# Fitting a minibinder to a Pseudomonas DUF4128 protein

The surface this binder covers consists of a helix, the loop that follows it and a neighbouring strand that runs into another loop. It belongs to a DUF4128 domain-containing protein from Pseudomonas, and it mixes nonpolar patches with charged side chains and exposed backbone.

Target sequence: MSDRVIRSLFEMRLKAWADARLPKLPIAFEDVAFTPPPGDATYLKVYLLPGNTDSEDLEGKHTSYRGVLQVSIVTKAGSGRGAAGLIAEELAALYPNNLELQKPEPGKEPFSVYIRSPMTTAPAIQGDSTSSLPVSFQYRADTW

Starting binder, 84 residues: SLEEFRAKMENAMWDFREELQVFMEAFRAQFAKLFKRMREEGVTPELKEELKALTNHMIEVFGDFFSKHGNRFRAILDEFLASN

This is the structural model for those sequences.
Amino acid sequence: MSDRVIRSLFEMRLKAWADARLPKLPIAFEDVAFTPPPGDATYLKVYLLPGNTDSEDLEGKHTSYRGVLQVSIVTKAGSGRGAAGLIAEELAALYPNNLELQKPEPGKEPFSVYIRSPMTTAPAIQGDSTSSLPVSFQYRADTW
Amino acid sequence: SLEEFRAKMENAMWDFREELQVFMEAFRAQFAKLFKRMREEGVTPELKEELKALTNHMIEVFGDFFSKHGNRFRAILDEFLASN
Repeated sequence: MSDRVIRSLFEMRLKAWADARLPKLPIAFEDVAFTPPPGDATYLKVYLLPGNTDSEDLEGKHTSYRGVLQVSIVTKAGSGRGAAGLIAEELAALYPNNLELQKPEPGKEPFSVYIRSPMTTAPAIQGDSTSSLPVSFQYRADTW
Repeated sequence: SLEEFRAKMENAMWDFREELQVFMEAFRAQFAKLFKRMREEGVTPELKEELKALTNHMIEVFGDFFSKHGNRFRAILDEFLASN
């Protein structure tokens, strides 16, 4: 299932980057139990948002999988603007436009996912106790 | 089957290599930021403590990383031996 592989490729990259920080940056992965860190500690939420699956090739076997990966940077409300912005800059560097991530397939060409847009930052979403800064990029994968 | 074992092990080794590369890039970036501060501010006692902390953190993270993948390799082997 291509969405599972796509999710795994992006999430492994994010987790390794976050774990190398001191302290580690906690991540809430989709449909995984997560306890937010105490107080004003920053954490991330990750969403894979699959778009339409296209077979726009001339009746061939070619399938194009497109979607968005979104990372929301969650900080305590009123904790300041700079920390989330610095993390967003680091995430843009972690997921640059045209990045290729691969998974081997025995006896075949590797499965490849490409980032197809620069990372985009949306306006922060203010909650009662938290602020959430969404960043996202578009991806594409093809199968034959 | 033997073919199934080979495929699972190749995938595990690929994941090991890819994850290792990301860790190396990430820690290189963390150390580069610290070294830049040391060049600008001098090697102060505070920056020495930060260097120790980052180095110890890297050792711990890689220890966990190697243990995780070692366990995965062992599990793939055990599964094959149990079914054959």

Helix 1 of the binder lies against the target helix and reaches the strand, while helix 2 meets the first of those loops. All structures and binding effects here are computed predictions, not measurements. Each step makes one substitution in the best design so far and is compared with that design.

## Step 1: p.His57Glu

In helix 2, p.His57Glu is predicted to be severely damaging. The binder's histidine hydrogen-bonds to the backbone of target Asp19 and Arg21 and rests against Leu22 and Lys24. With glutamate, the binder cannot be placed reliably. A carboxylate probably suits this spot poorly, since it cannot donate hydrogen bonds to backbone carbonyls. His57 stays.

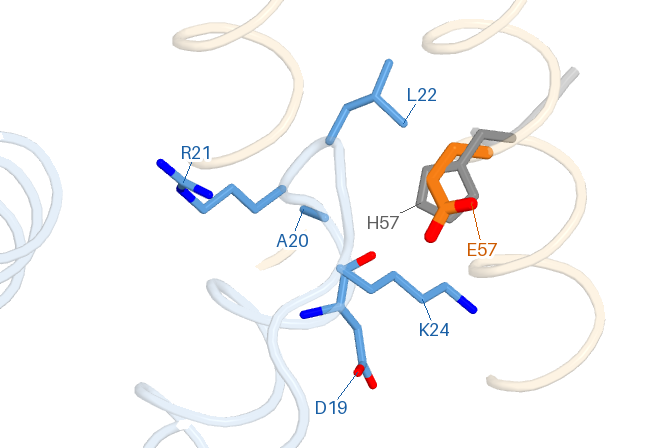
The p.His57Glu site, with the old side chain in gray, the new one in orange and target Asp19, Ala20, Arg21, Leu22 and Lys24 in blue. In every panel, a dashed line is a polar contact in that particular model; the discussion ignores those that don't recur across predictions.

## Step 2: p.Asn11Glu

Predicted affinity holds steady with p.Asn11Glu in helix 1. Asparagine only grazes target Lys103 and Pro104, whereas glutamate lies against Lys103 and forms a salt bridge with it. Exposed charge pairs often barely repay the cost of shedding water, which may apply here. Asn11 is retained.

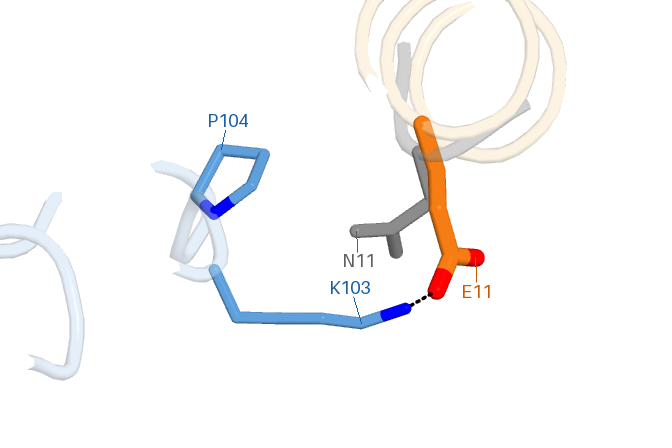
Binder p.Asn11Glu beside target Lys103 and Pro104.

## Step 3: p.Arg6Glu

Early in helix 1, p.Arg6Glu brings a large predicted gain and is carried forward. Neither side chain contacts the target consistently. Elsewhere, binder Glu10, Asp15 and Val22 pick up target Pro104, Met12 and Trp17, respectively, while binder Phe23 leaves target Asp19. The effect appears indirect: negative charge may stabilize the start of the helix or improve long-range electrostatics.

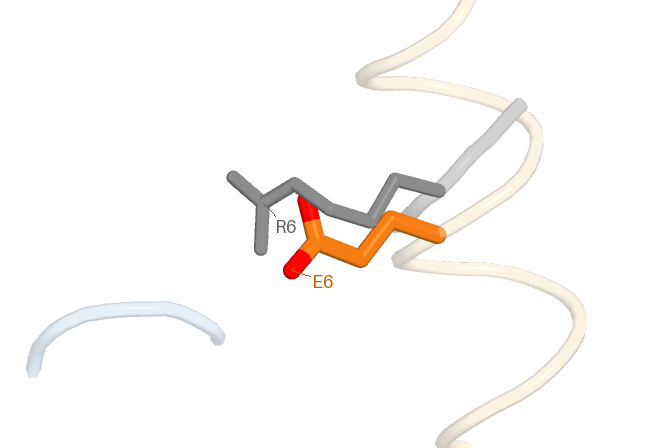
The p.Arg6Glu site, with no target residue near enough to draw.

## Step 4: p.Ala7Gly

Next door, p.Ala7Gly is predicted to be tolerated. Alanine and glycine both just brush target Pro106, suggesting that the methyl group adds little to the interface. The binder keeps Ala7.

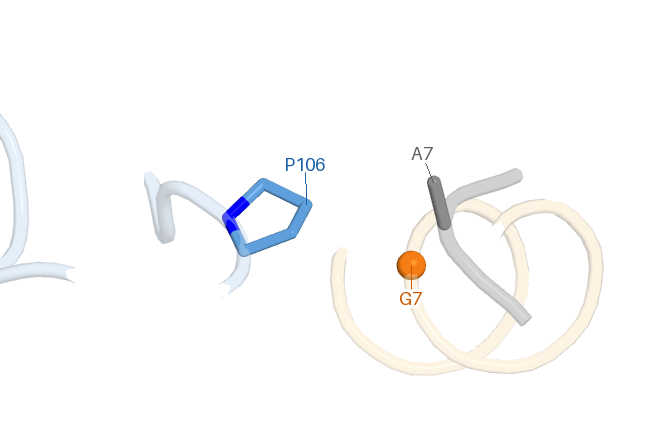
Binder p.Ala7Gly near target Pro106.

## Step 5: p.Glu18Val

With p.Glu18Val in helix 1, predicted affinity rises. Both residues only skim target Met12, so contacts alone do not explain the gain. Removing a charge beside this nonpolar side chain may help. Val18 joins Glu6 in the best design so far.

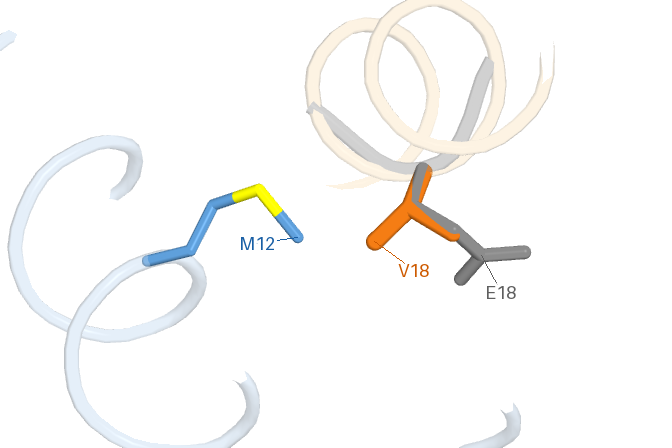
Binder p.Glu18Val next to target Met12.

## Step 6: p.Trp14Lys

The predicted effect of p.Trp14Lys in helix 1 is strongly negative. Tryptophan hydrogen-bonds to the backbone of target Gln102 and lays its ring against that residue and Pro104. Lysine merely brushes target Pro104, Glu105 and Pro106. The pose shifts, and binder Phe23 and Gln30 lose contacts with target Ala20. A flexible, charged chain seems unable to replace the broad ring, so Trp14 stays.

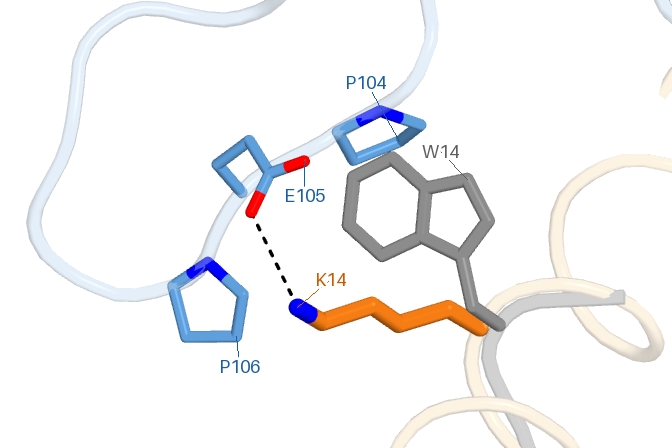
The p.Trp14Lys site near target Pro104, Glu105 and Pro106, with the old binder overlaid on the new pose.

## Step 7: p.Val18Met

For p.Val18Met, the predicted effect is neutral. The longer methionine settles against target Met12, which valine hardly reaches. This fits the idea that losing glutamate matters more here than adding nonpolar contact. Val18 remains.

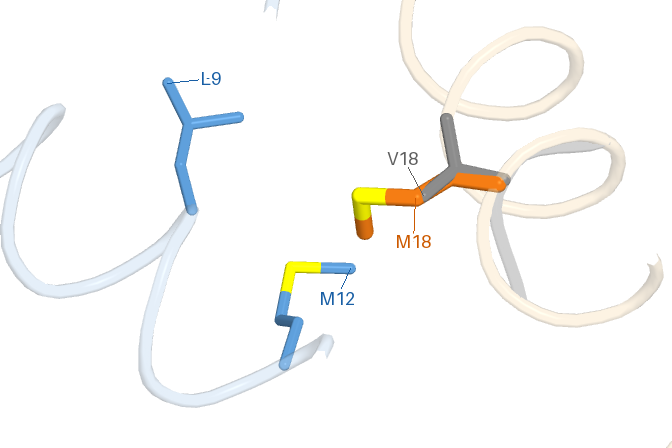
Binder p.Val18Met with target Leu9 and Met12.

## Step 8: p.Trp14His

Predicted affinity falls with p.Trp14His, which is set aside. Histidine preserves the hydrogen bond to the backbone of target Gln102 and the contact with Pro104, but no longer rests against Gln102. Farther away, binder Gln30 and Leu54 lose their packing against target Arg21 and Leu22. Tryptophan's larger surface probably matters alongside its hydrogen bond.

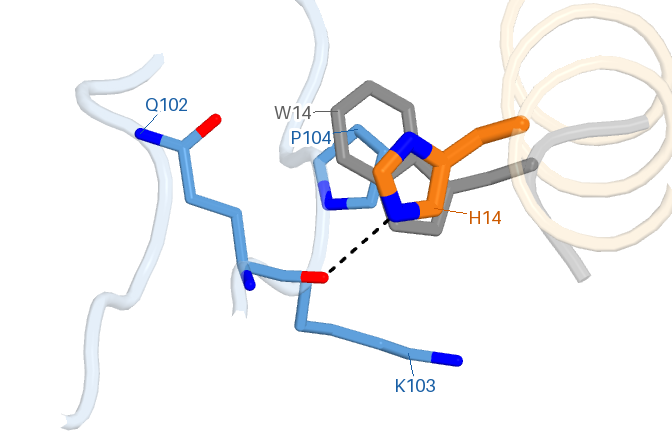
Binder p.Trp14His beside target Gln102, Lys103 and Pro104.

## Step 9: p.Gln30Arg

A large predicted loss follows p.Gln30Arg in helix 1. Glutamine hydrogen-bonds to the backbone of target Ala20 and Leu22 while leaning on Arg21. Arginine gains a salt bridge to target Glu90, but gives up those hydrogen bonds and brings its positive charge close to Arg21. The salt bridge apparently cannot compensate, and Gln30 is kept.

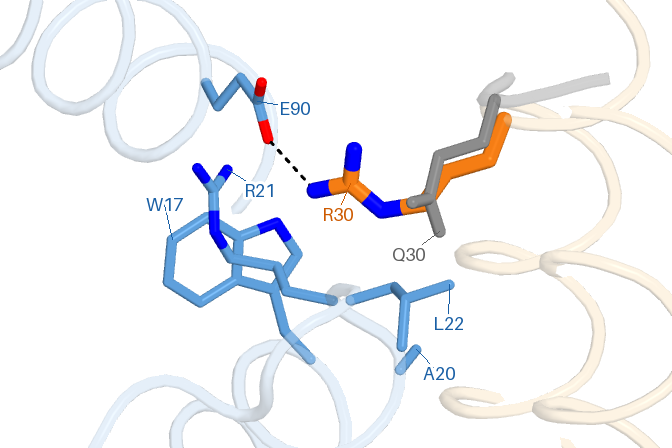
Binder p.Gln30Arg among target Trp17, Ala20, Arg21, Leu22 and Glu90.

## Step 10: p.Ala7Glu

The substitution p.Ala7Glu leaves predicted affinity essentially unchanged. Alanine's glancing contact with target Pro106 disappears, and glutamate finds no lasting partner. As with glycine, the position looks peripheral. Ala7 stays.

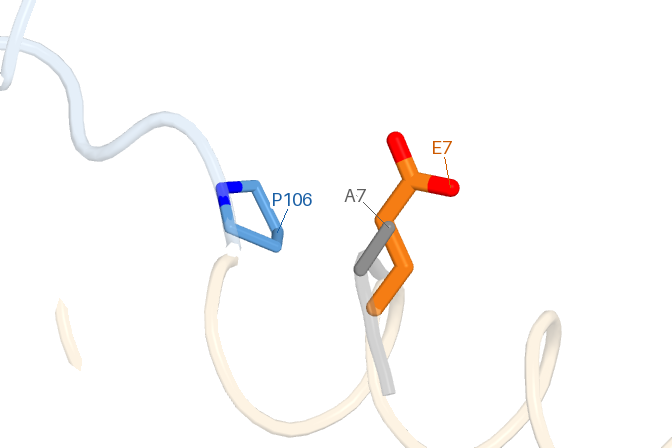
Binder p.Ala7Glu with target Pro106.

## Step 11: p.Leu54Gln

On helix 2, p.Leu54Gln is predicted to be damaging. Leucine sits against target Leu22, and glutamine trades that nonpolar contact for a hydrogen bond to the backbone of target Ala20. Meanwhile, binder Gln30 loses its own bonds to Ala20 and Leu22, so the two glutamines may compete for the same stretch of backbone. Leu54 is retained.

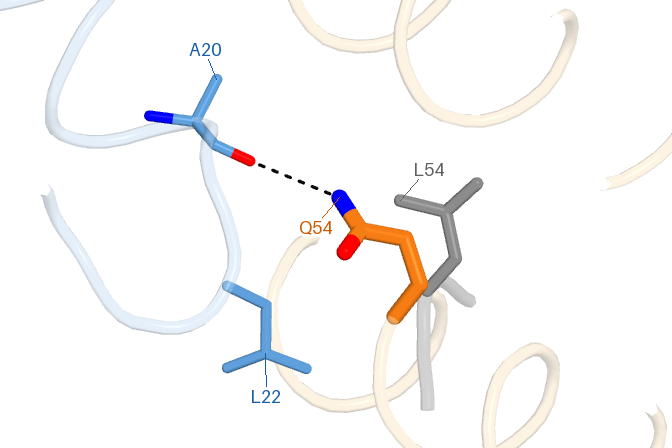
Binder p.Leu54Gln near target Ala20 and Leu22.

## Step 12: p.Phe23Leu

In helix 1, p.Phe23Leu has a negative predicted effect and is dropped. Phenylalanine spans target Ala16 and Ala20, but leucine holds only Ala16. Binder Gln30 also loses its backbone hydrogen bonds, and binder Leu54 parts from target Leu22. Leucine's shape may change how the helices sit together, disturbing the nearby loop contacts.

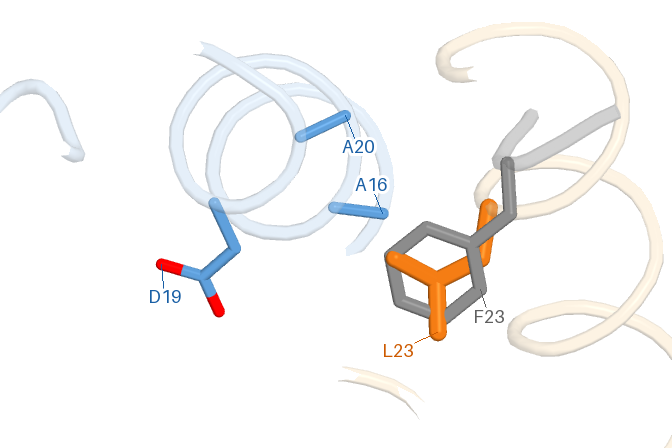
Binder p.Phe23Leu facing target Ala16, Asp19 and Ala20.

## Step 13: p.His57Arg

Predicted affinity falls steeply with p.His57Arg. In the best design so far, histidine hydrogen-bonds to the backbone of target Asp19, Ala20 and Arg21. Arginine keeps only the Asp19 bond, leaves target Leu22 and rests against the likewise positive Lys24. Its length and charge are both plausible liabilities. His57 remains.

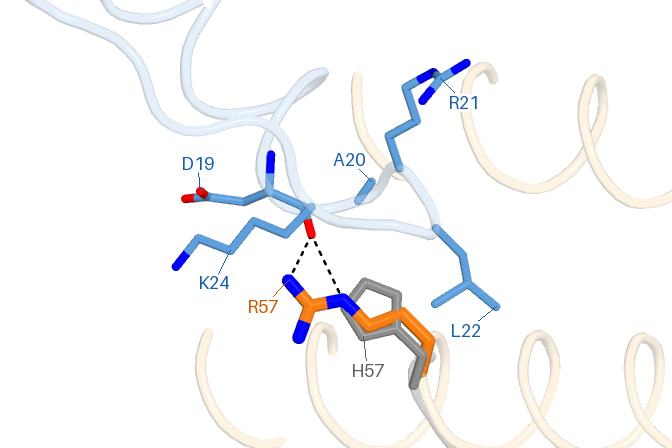
Binder p.His57Arg with target Asp19 through Leu22 and Lys24.

## Step 14: p.His57Asp

The result of p.His57Asp is a heavy predicted loss, and it is not kept. Histidine's well-defined fit against the end of the target helix gives way to an uncertain pose. Like glutamate, aspartate would presumably point negative charge at backbone oxygens that favor a hydrogen-bond donor.

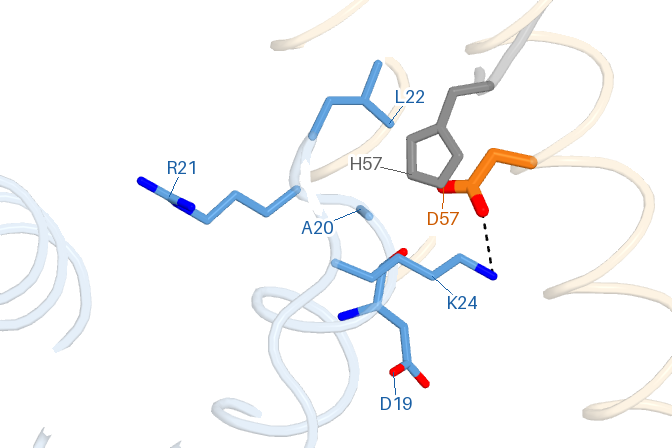
Binder p.His57Asp beside target Asp19 through Leu22 and Lys24.

## Step 15: p.Glu10Asn

In helix 1, p.Glu10Asn is predicted to be tolerated. Although Glu10 meets target Pro104 in step 3, it has no persistent contact in the best design so far, and neither does asparagine. This particular charge seems dispensable, but with nothing gained, Glu10 stays.

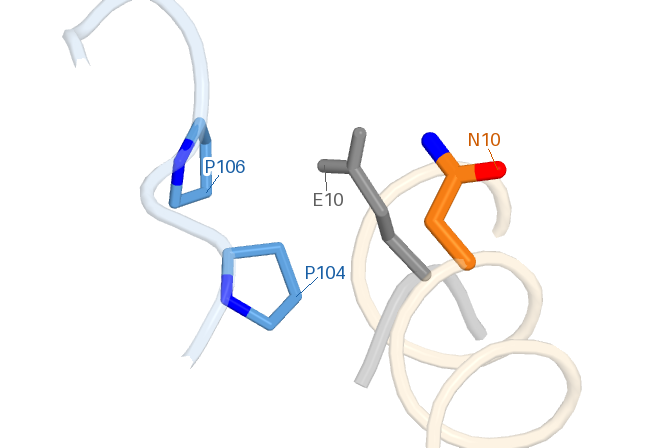
Binder p.Glu10Asn near target Pro104 and Pro106.

## Step 16: p.Ala53Gln

Predicted affinity hardly moves with p.Ala53Gln in helix 2. Either residue only grazes target Leu22, so glutamine's extra atoms probably extend into solvent. The binder keeps Ala53.

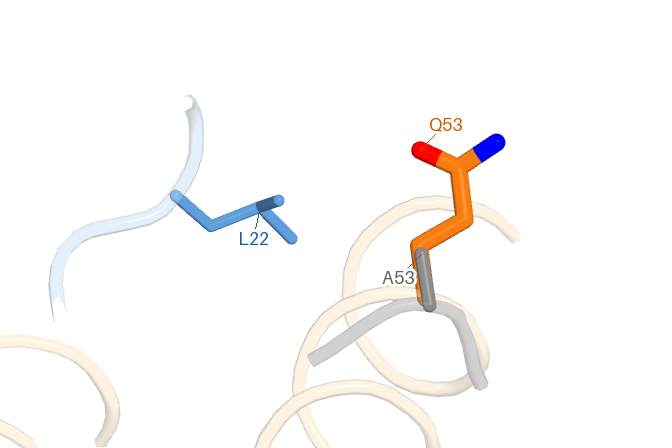
Binder p.Ala53Gln next to target Leu22.

## Step 17: p.His57Pro

The substitution p.His57Pro is predicted to be highly damaging and is discarded. Where histidine engages the target backbone, Leu22 and Lys24, proline yields no dependable model of the complex. It cannot donate a hydrogen bond and may also distort helix 2.

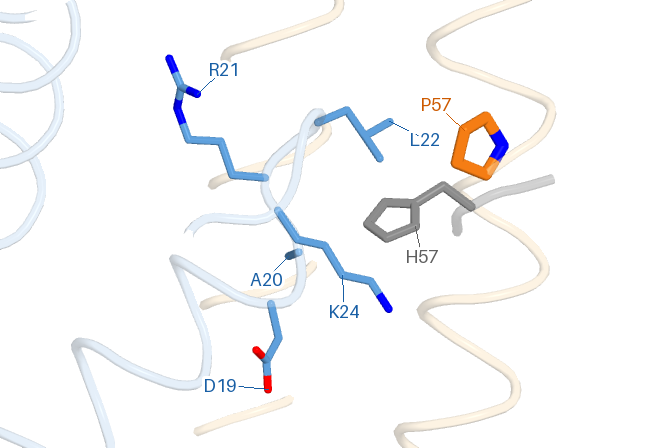
Binder p.His57Pro facing target Asp19 through Leu22 and Lys24.

## Step 18: p.Gln30Val

With p.Gln30Val, the predicted effect is sharply negative. Glutamine reaches target Ala20, Arg21 and Leu22, whereas valine makes no sustained contact. Binder Leu54 also loses target Leu22, and binder His57 loses its bond to target Ala20, just as in step 9. This suggests that Gln30, which stays, helps organize its neighbours.

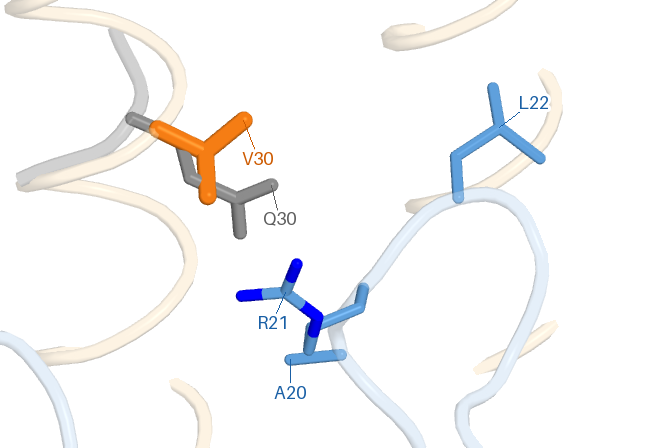
Binder p.Gln30Val near target Ala20, Arg21 and Leu22.

## Step 19: p.Phe23Ile

The substitution p.Phe23Ile is predicted to be advantageous and is carried forward. Isoleucine touches target Ala16 and Ala20 more lightly than phenylalanine does, but binder Glu19 now meets target Met12, and binder Val61 meets target Ala20. Smaller size alone cannot explain this, because the equally sized leucine gives a predicted loss. Isoleucine branches closer to the backbone, which may let the surrounding residues settle better.

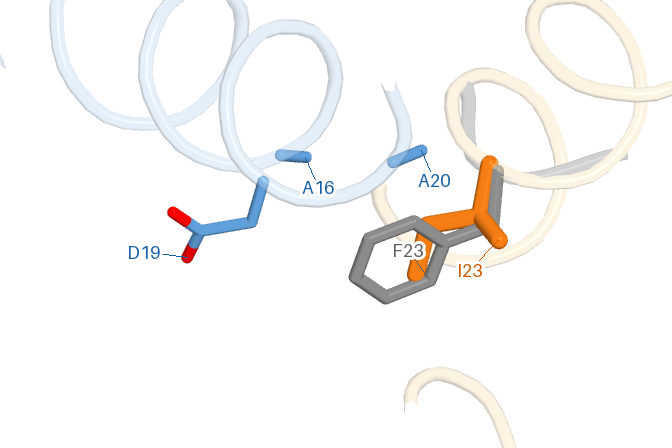
Binder p.Phe23Ile opposite target Ala16, Asp19 and Ala20.

## What this target wants from a binder

The best design overall combines p.Arg6Glu, p.Glu18Val and p.Phe23Ile. It shows a large predicted gain over the start, and its interface is modelled with confidence.

Final sequence: SLEEFEAKMENAMWDFRVELQVIMEAFRAQFAKLFKRMREEGVTPELKEELKALTNHMIEVFGDFFSKHGNRFRAILDEFLASN

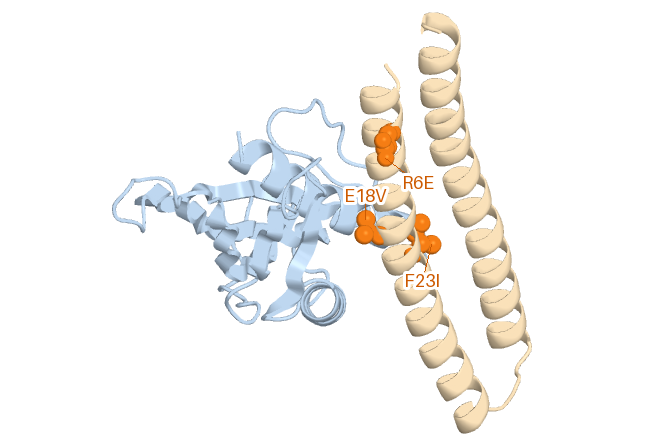
The whole final complex, with the target in pale blue, the binder in pale orange and side chains that differ from the start as orange spheres.

The predictions favor precise hydrogen bonding to the target's exposed backbone, supported by nonpolar packing. At one end, binder His57 and Gln30 engage the backbone from target Asp19 to Leu22, while binder Leu54 covers the Leu22 side chain. At the other, binder Trp14 offers a broad ring and a hydrogen-bond donor to the patch formed by target Gln102 and Pro104. Binder Asp15, Glu19, Val22, Phe27 and Val61 line the target helix, and binder Lys33 pairs with target Glu90, though no step tests these positions.

Around that core, the predictions prefer isoleucine at binder position 23, a nonpolar residue at 18 and glutamate over arginine at 6. Positions 7, 10, 11 and 53 accept the substitutions tried with little predicted effect. The changes to avoid are replacing His57 with a charged residue or proline, giving up Trp14's large ring, putting leucine at 23 or glutamine at 54, and sacrificing Gln30's backbone hydrogen bonds, even in exchange for a salt bridge.